# Designing an antibody Fv against a PqqD family protein

Our target is a PqqD family protein from Ignicoccus.

Target sequence: MLRAEGEVIRVEGNKALLRKGKRKFEMGLGALLLWEAFKEGATVEEVRAQIIALTGMSRDEAERIVHEFVSIGMKSGLIVAPSP

Starting Fv, numbered sequentially along each chain: VH: EVQLQESGPSLVKPSQTLSLTCSVTGDPDSVDLLSWIRKFPGNKLEYMGYIDDDGDTYYHPSLKSRISITRDTSKNQYYLQLNSVTTEDTATYYCASPGFSVWGAGTTVTVSS VL: DIVLTQSPATLSVTPGDSVSLSCRASQSVGFVVHWYQQKSHESPRLLIKYMVFRASGIPSRFSGSGSGTDFTLSINSVETEDFGMYFCQQQYSMPYTFGGGTKLEIK

This is the structural model for those sequences.
């Protein structure tokens, strides 16, 4: 199970500005959708299913996009795994 | 948890300047951007603008000639000034945290002679 | 400015009824639509963010759906504490704008 951390400061146009602690991040609306899907905690499989339902993209596209987002998010700290 | 509270006069005369304060307690460092919103009689809500932690502002175009939003970081306070008010500025004024997740209690301002 | 039109203006229901509230945007706002509840003498309360995500602590009887310009807030089995005003808001484009509201009242 993964969780998004941070807060959305604002959305303007096709971009969102987020904060975690003293760090600020800028992301596109697609990334924001994925980040929000993890906000209350979710598995990759749950988020992939939700993205397919919302967008109609193929299962393979959703898997690739969610996996890439999670990889980048975990490196930046915007996505975290809970401690065992 | 962050708490927000508006304060200021409840009555302002036409042509004067309306000045309000939003005080932030609990978790003031989490307020990277502070918005002002007002609710007119008849339940119409209007987004007025914001100030962020860099001091950058946004103002609704219809208010841009008479609005000012400022802050005092040492006091954890944010300020709204609205110049040259008319009776159409009678409203309940709110401040809100980023994402509008927390709103102040609101303060009602009547503009009347 | 993006105009949000909410309908109906008033919904009169009995507790236990399920209802849907409509919000239509004058142009696409993607999924960047939020829903708020405001009861008498209270501040607005965030219910649904980004069209579909319940804010923290919001009961599961509230849900959101939509696409681009047409958005719906659904309340399954209305409870007595649910009566009040409901507003939609877009945060896609400045200035942010709110709908005119739907009053949910007891029949």
């Amino acid at each position: 199970m993964l969780r998004a951390e941070g807060e959305v400061i604002r959305v303007e146009g096709n971009k969102a500005l987020l904060r975690k602690g003293k760090r600020k991040f800028e992301m596109g609306l697609g990334a924001l959708l994925l980040w929000e899907a993890f906000k209350e905690g979710a598995t990759v499989e749950e988020v992939r299913a939700q993205i397919i339902a919302l967008t109609g993209m193929s299962r393979d596209e959703a898997e690739r996009i969610v996996h890439e987002f999670v990889s980048i998010g975990m490196k930046s700290g915007l996505i975290v795994a809970p401690s065992p | 948890e962050v708490q927000l509270q508006e304060s200021g006069p409840s009555l302002v005369k036409p042509s004067q300047t309306l000045s309000l304060t939003c005080s932030v307690t609990g978790d003031p460092d989490s307020v990277d951007l502070l918005s002002w919103i007002r609710k007119f009689p008849g339940n119409k809500l209007e987004y007025m603008g914001y100030i962020d932690d860099d001091g950058d502002t946004y103002y609704h175009p219809s208010l841009k000639s008479r609005i000012s939003i400022t802050r005092d970081t040492s006091k954890n306070q944010y300020y709204l000034q609205l110049n040259s008010v008319t009776t159409e500025d009678t409203a309940t004024y709110y401040c809100a945290s980023p994402g509008f997740s927390v709103w102040g209690a609101g303060t009602t301002v009547t503009v009347s002679s | 400015d993006i105009v949000l039109t909410q309908s109906p203006a008033t919904l009169s229901v009995t507790p236990g009824d399920s209802v849907s509230l409509s919000c239509r945007a004058s142009q696409s706002v993607g999924f960047v639509v939020h829903w708020y509840q405001q009861k008498s003498h209270e501040s607005p309360r965030l219910l649904i963010k980004y069209m579909v995500f319940r804010a923290s602590g919001i009961p599961s009887r509230f849900s959101g759906s939509g696409s681009g310009t047409d958005f719906t807030l659904s309340i399954n089995s209305v409870e007595t504490e649910d009566f009040g005003m409901y507003f939609c808001q877009q945060q896609y484009s400045m200035p942010y704008t709110f709908g005119g509201g739907t009053k949910l009242e007891i029949k």

All the structures and binding effects we will look at are computed rather than measured, so they may be mistaken.

## 1. VL F31H/Y92W

Introducing VL F31H/Y92W into the starting design lowers its predicted affinity for the target. Let's look at what these residues do. F31, in CDR-L1, rests against the target's helical leucines L29 and L33, while histidine keeps L33 and trades L29 for L54. Y92, in CDR-L3, also lies against L29, and it hydrogen bonds to a target loop, backbone to backbone at G13 and again at N14.

Tryptophan keeps only the L29 contact. Elsewhere, VL Y50 picks up L33, but VH Y50 stops packing against the target's R10 and VL V32 against V11. The lost loop bonds are a plausible cost, though we cannot separate the two mutations.

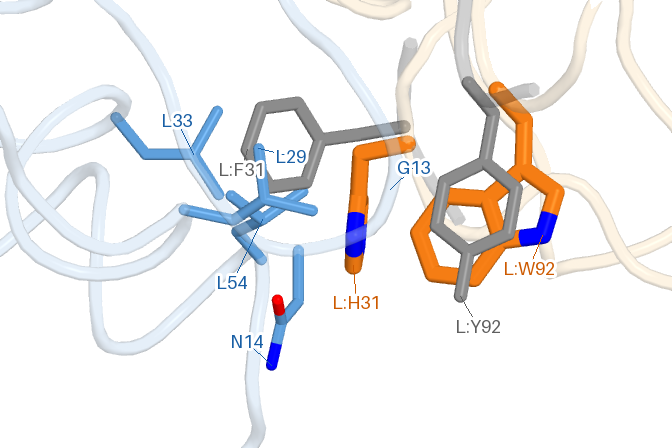
VL Y92W and F31H near target G13, N14, L29, L33 and L54, with old side chains in gray, new ones in orange and target residues in blue. Each close-up shows one of several predicted models, with close polar atoms joined by dashes; the text goes by what most predictions agree on, which may be fewer bonds.

## 2. VH L33Q/G99R

Engineered into the current lead, still our starting design, VH L33Q/G99R is predicted to loosen binding. VH L33, in CDR-H1, lies across I9 and R10 on a target strand. Glutamine replaces that packing with a hydrogen bond to R10. In CDR-H3, G99 only grazes the target's V8 and I9, and arginine settles against V8.

So we gain contacts and still lose ground. Perhaps a polar amide is a poor substitute for the leucine covering I9, although the arginine could also be responsible.

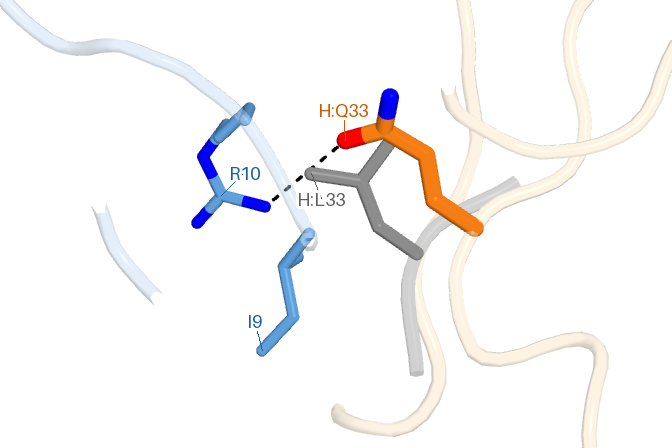
VH L33Q beside target I9 and R10.

## 3. VH P98V and VL V52Q/F53Y

All told, the variant with VH P98V and VL V52Q/F53Y is expected to bind more weakly. P98, in CDR-H3, sits against the target's I9, whereas valine merely brushes E7. In CDR-L2, V52 makes a hydrophobic contact with the target's L54, and glutamine only skims L54 and Q50.

Next door, tyrosine retains the hold of F53 on the target's helical L33, E36 and A37, and adds a hydrogen bond to the L33 backbone. But VL V32 also slips off V11, and the lost nonpolar packing may outweigh that new bond.

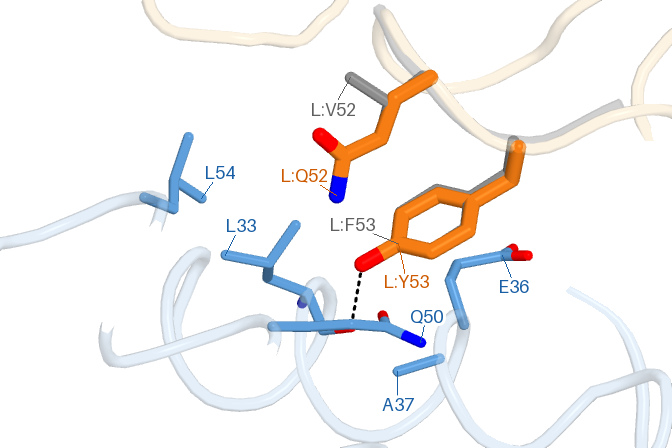
VL F53Y and V52Q with target L33, E36, A37, Q50 and L54.

## 4. VL G30S

Introducing VL G30S raises the predicted affinity. Glycine at this CDR-L1 position has no lasting contact with the target, and serine touches L29 only lightly. Meanwhile, VL Y92 gains packing against the target's G13.

Here we can credit a single mutation, even if its direct contact explains little. Serine allows fewer backbone conformations than glycine, so it may steady the loop and its neighbors. We carry G30S forward in the current lead.

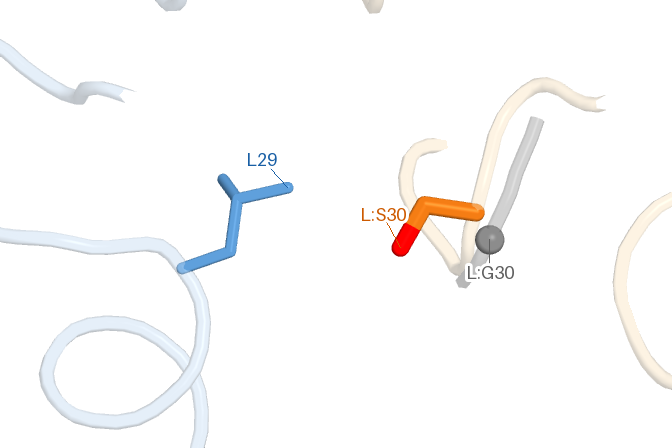
VL G30S next to target L29.

## 5. VH P98L and VL V32W/Y96Q

Engineered into the current lead, VH P98L with VL V32W/Y96Q sharply loosens predicted binding. In this lead, V32 of CDR-L1 nestles against the target's V11 and L29. VH P98 has only glancing contact with V8 and I9, as does Y96 of CDR-L3 with R10 and V11.

The variant yields no reliable model of the complex, so we have no new contacts to inspect. My suspicion is that tryptophan is too large for the space valine occupies, but any of the three mutations could contribute.

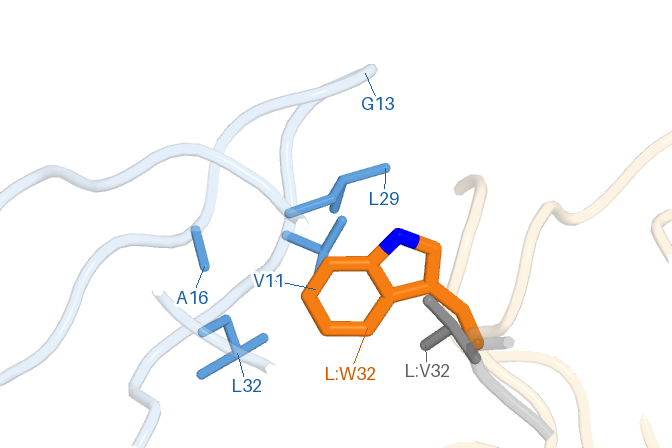
VL V32W with target V11, G13, A16, L29 and L32.

## 6. VH P98Y and VL S56W

All told, the VH P98Y and VL S56W variant binds more weakly in the prediction. Tyrosine turns the proline's light touch into real packing along the target's V8, I9 and R10. At the end of CDR-L2, tryptophan does no more than brush the target's E40, just as serine does.

Notice that a larger contact surface has not helped, and the contacts don't tell us why. Proline restrains the backbone, so replacing it may cost CDR-H3 a useful shape.

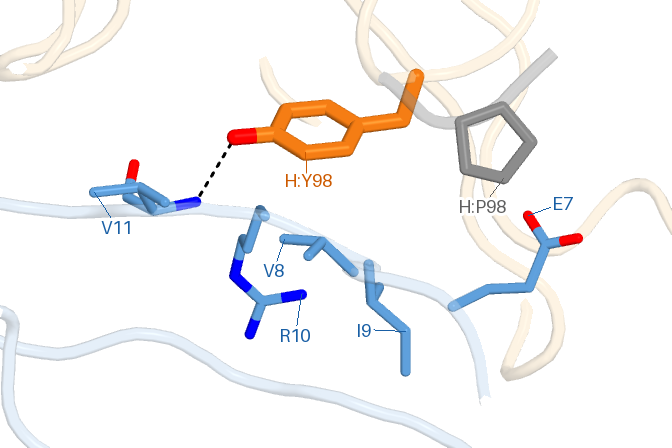
VH P98Y along target E7, V8, I9, R10 and V11.

## 7. VH D52W and VL F53M/Y92R

Introducing VH D52W with VL F53M/Y92R greatly lowers the predicted affinity, and the complex can no longer be modelled with confidence. Consider what we have removed. D52, in CDR-H2, is an acid just within reach of the target's R10. F53 covers the target's L33, E36 and A37, and Y92 engages G13, N14 and L29.

Disturbing the strand, helix and loop contacts together may simply be too much. Without a trustworthy structure, we cannot say which mutation matters most.

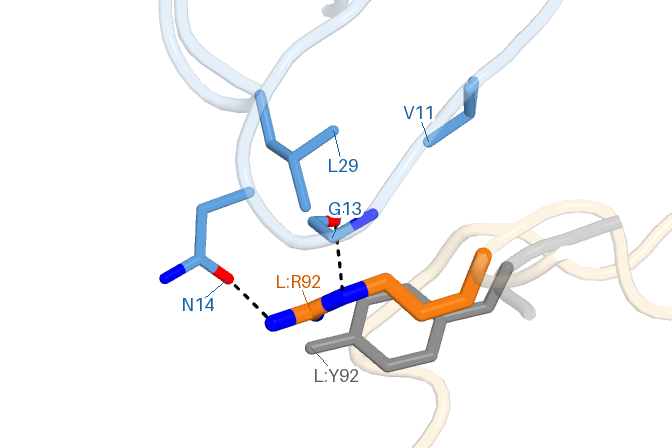
VL Y92R with target V11, G13, N14 and L29.

## 8. VL V52I/Y96H

Engineered into the current lead, VL V52I/Y96H is computed to loosen binding. Isoleucine leans on the target's L54 just as valine does. Histidine keeps the tyrosine's faint contact with V11 and loses the one with R10.

These small differences hardly explain the result. Position 96 typically lies where VL meets VH, so an indirect effect is possible, but that is conjecture.

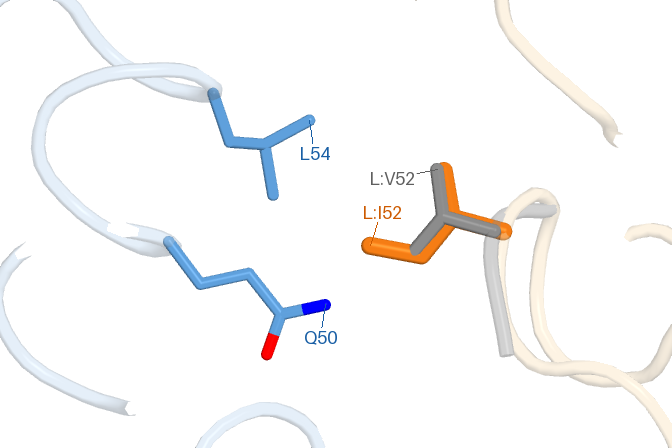
VL V52I near target Q50 and L54.

## 9. VH L33V

All told, the VH L33V variant is predicted to bind more weakly. Leucine spans the target's I9 and R10, while the shorter valine reaches only I9. Remember that arginine has a stretch of hydrocarbon beneath its charged tip, which a leucine can lie against.

Put this beside the glutamine variant, and the position appears to need both nonpolar character and enough length to reach R10.

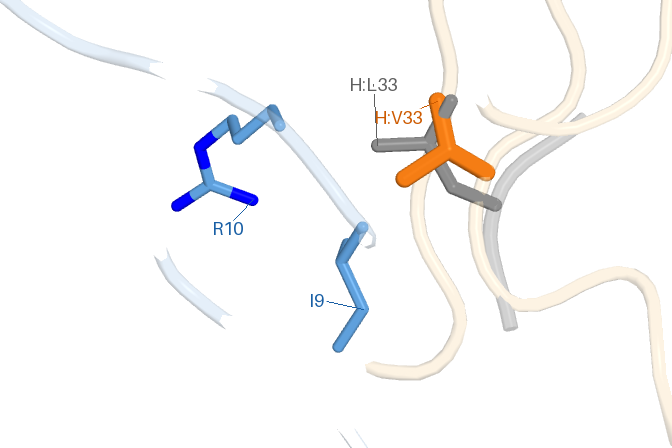
VH L33V facing target I9 and R10.

## 10. VH P98Y and VL Y92R

Introducing VH P98Y with VL Y92R lowers the modelled affinity. This time the tyrosine at VH 98 lies along the target's E7, V8 and I9. Arginine at VL 92 preserves the contacts with G13, N14 and L29, and even adds a hydrogen bond to the G13 backbone.

The visible loss is elsewhere, as VH Y50 in CDR-H2 stops packing against R10. Every variant replacing P98 has fallen behind, which suggests keeping the proline, although it has always changed alongside other residues.

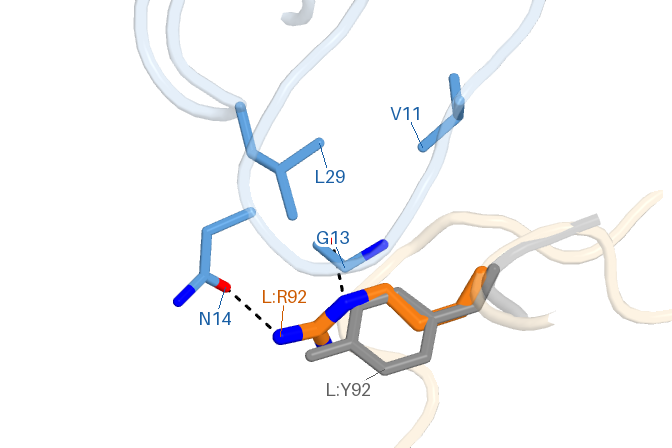
VL Y92R among target V11, G13, N14 and L29.

## 11. VH D52E/D53E and VL F31N

Engineered into the current lead, VH D52E/D53E with VL F31N loosens predicted binding. In CDR-H2, the longer E52 forms a salt bridge with the target's R10, and E53 maintains the aspartate's bridge to K24. The charge pairing looks sound.

Over at the helix, asparagine keeps the target's L33 but gives up L29, and VL F53 loses L33 as VL Y50 gains it. Histidine at VL 31 also lets go of L29, so I suspect these smaller, polar side chains suit the leucine patch poorly.

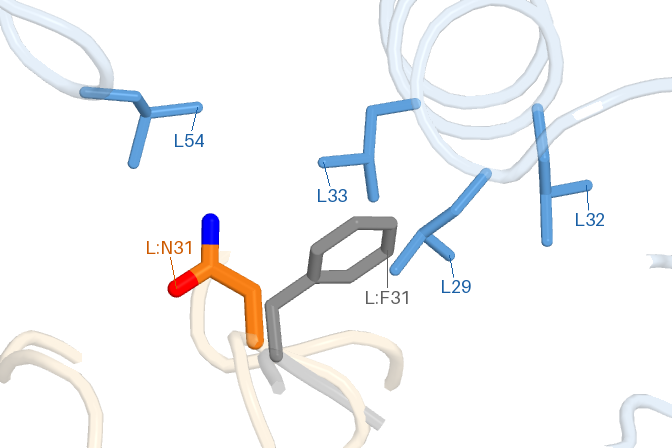
VL F31N near target L29, L32, L33 and L54.

## 12. VH D52E and VL S93D

All told, the VH D52E and VL S93D variant is expected to bind more strongly. Where aspartate only just reaches the target's R10, glutamate's extra methylene lets it lie against the arginine and form a salt bridge. Position 93, in CDR-L3, has no persistent target contact as either serine or aspartate.

The contacts point to E52, which would place the previous variant's trouble in its other mutations, though an indirect contribution from D93 remains possible. Both mutations join G30S in the current lead.

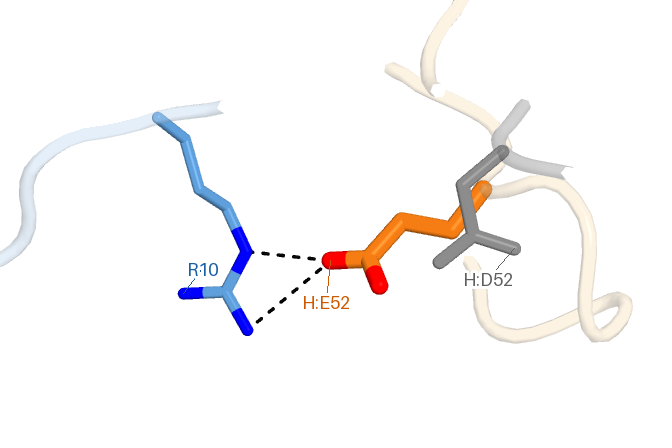
VH D52E with target R10.

## 13. VH Y50W/E52Y and VL F31Y

Introducing VH Y50W/E52Y with VL F31Y keeps the predicted affinity about where it is. Tryptophan at VH 50 rests against the target's R10, as tyrosine does. Y52 gives up R10, instead packing against I9 and L17 and hydrogen bonding to K24, while VH D32 gains a salt bridge to K24.

At VL 31, tyrosine retains the target's L29 and L33 and hydrogen bonds to their backbones. These gains may offset the lost bridge to R10. With no net advantage, we keep the current lead.

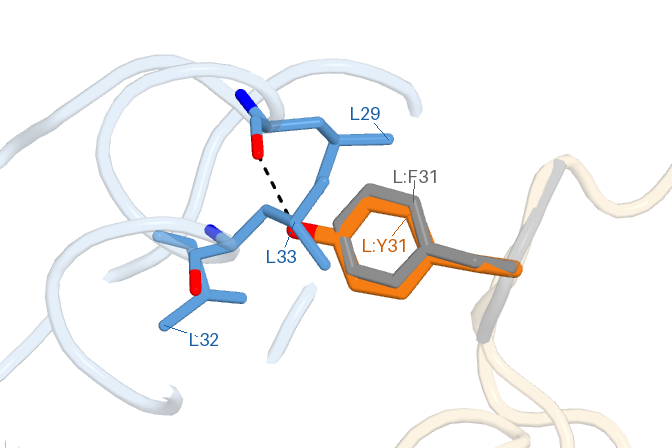
VL F31Y with target L29, L32 and L33.

## 14. VL Q91R

Engineered into the current lead, the VL Q91R mutation is predicted to loosen binding. Both glutamine and arginine at this CDR-L3 position make only marginal contact with the target's V11.

The contacts therefore offer no explanation. A longer, charged side chain might be awkward among the surrounding antibody residues, but all we can say is that it hurts in this particular background.

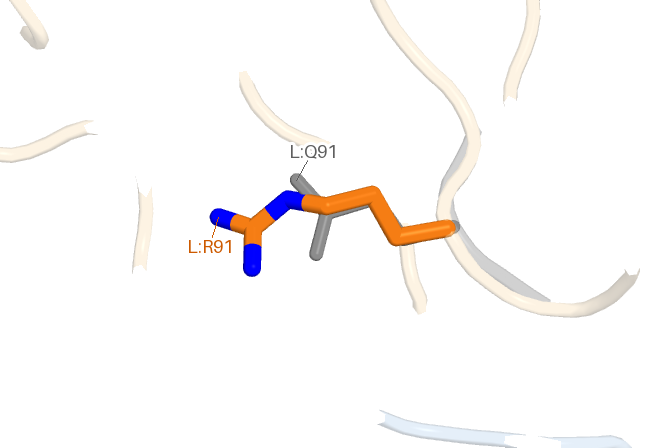
VL Q91R, with no target residue close enough to be drawn.

## 15. VH G99N and VL M94A

All told, the VH G99N and VL M94A variant binds about as well as the current lead in the prediction. Asparagine skims the target's V8 and I9, much like glycine. In CDR-L3, shortening methionine to alanine removes a faint contact with the target's E12.

Little changes at the interface, which fits the outcome, and neither mutation is carried forward from this variant.

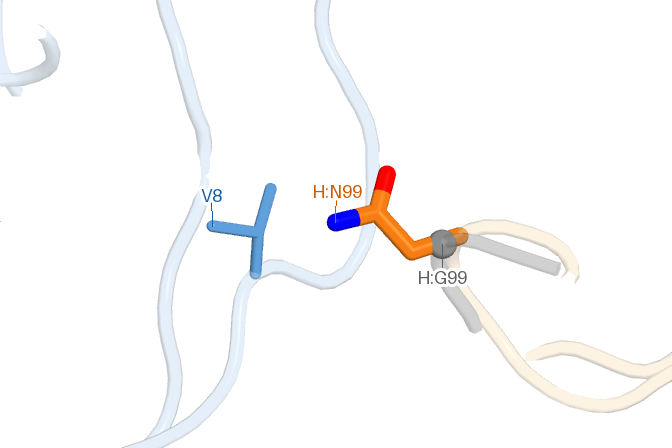
VH G99N beside target V8.

## 16. VL K49N

Introducing VL K49N lowers the computed affinity. K49 is a framework residue just before CDR-L2, yet it lies against the target's helical E36 and forms a salt bridge with it. Asparagine is shorter and neutral, and scarcely reaches that glutamate.

The simplest reading is that we need length and positive charge here. It is also a reminder that the binding site extends beyond the CDRs.

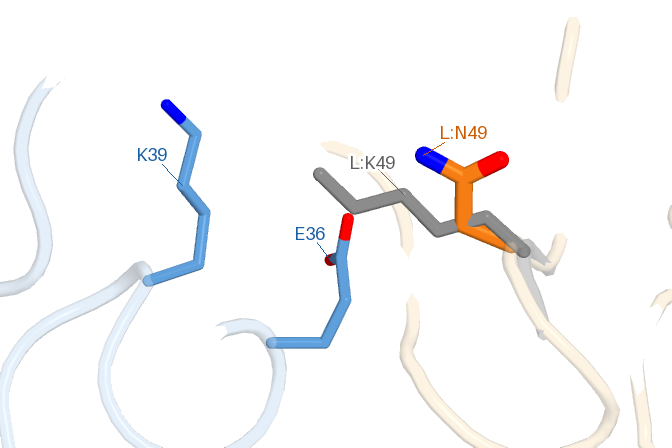
VL K49N near target E36 and K39.

## 17. VH Y58N/G99N and VL Q91R

Engineered into the current lead, VH Y58N/G99N with VL Q91R tightens predicted binding. N99 now hydrogen bonds to E7 on the target strand, where glycine only grazes V8 and I9. Position 58, in CDR-H2, has no sustained target contact before or after, and R91 still only brushes V11.

Recall that Q91R alone is unfavorable, and that G99N with M94A is neutral and shows no bond to E7. The benefit thus seems to depend on the combination, perhaps through a shift in the loops, and we cannot credit any one mutation. We keep all three.

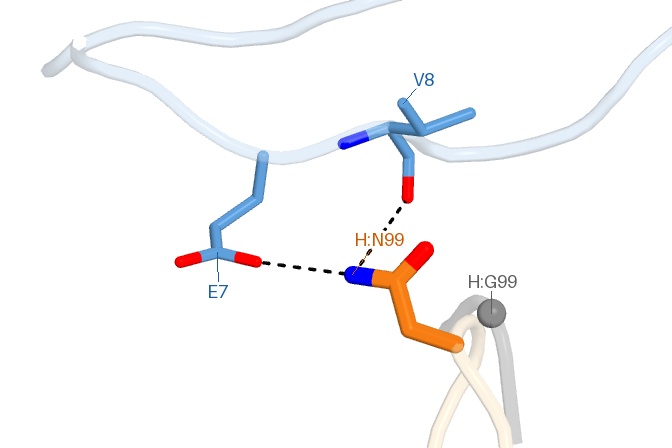
VH G99N near target E7 and V8.

## What this target wants from a binder

That last variant is our best design, carrying VH D52E/Y58N/G99N and VL G30S/Q91R/S93D. It is predicted to bind far more strongly than the starting Fv, and its interface is modelled with confidence.

Final sequence: VH: EVQLQESGPSLVKPSQTLSLTCSVTGDPDSVDLLSWIRKFPGNKLEYMGYIEDDGDTNYHPSLKSRISITRDTSKNQYYLQLNSVTTEDTATYYCASPNFSVWGAGTTVTVSS VL: DIVLTQSPATLSVTPGDSVSLSCRASQSVSFVVHWYQQKSHESPRLLIKYMVFRASGIPSRFSGSGSGTDFTLSINSVETEDFGMYFCQQRYDMPYTFGGGTKLEIK

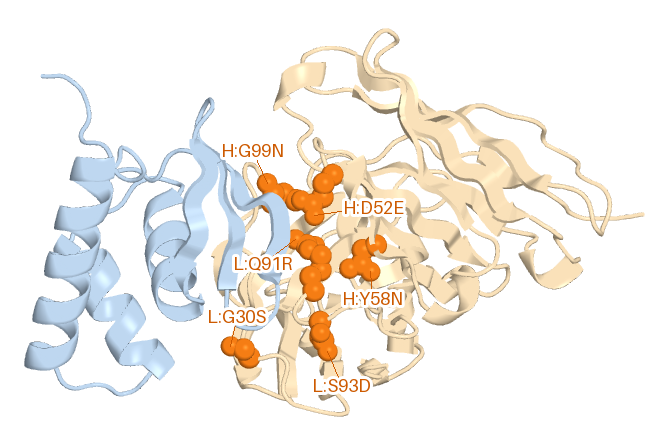
The final complex, with the target in pale blue, the binder in pale orange and side chains that differ from the start as orange spheres.

Along the target's strands, the predictions favor acids facing its basic residues, with VH D32 at R19, E52 at R10 and D53 at K24. Around them, VH L33 supplies a long nonpolar side chain across I9 and R10, VH Y50 lays a ring against R10, and VH P98 covers I9. Hydrogen bonds run from the VH S30 backbone to R19 and from VH N99 to E7.

On the helical side, they favor aromatic rings, with VL F31, Y50 and F53 covering the target's L29, L32, L33, E36 and A37. Compact VL V32 and V52 meet V11 and L54, and VL K49 supplies the positive charge for E36. VL Y92 links L29 to the loop at N14, and serine is preferred to glycine at VL 30.

The clearest things to avoid are shortening VH L33 and replacing VL K49 with a short, neutral residue. More tentatively, because these changes come in groups, the predictions disfavor smaller polar residues at VL 31, bulk at VL 32, and replacing VH P98 or VL Y92. Extra contacts alone do not ensure better predicted binding, and a mutation like VL Q91R has to be judged together with those that accompany it.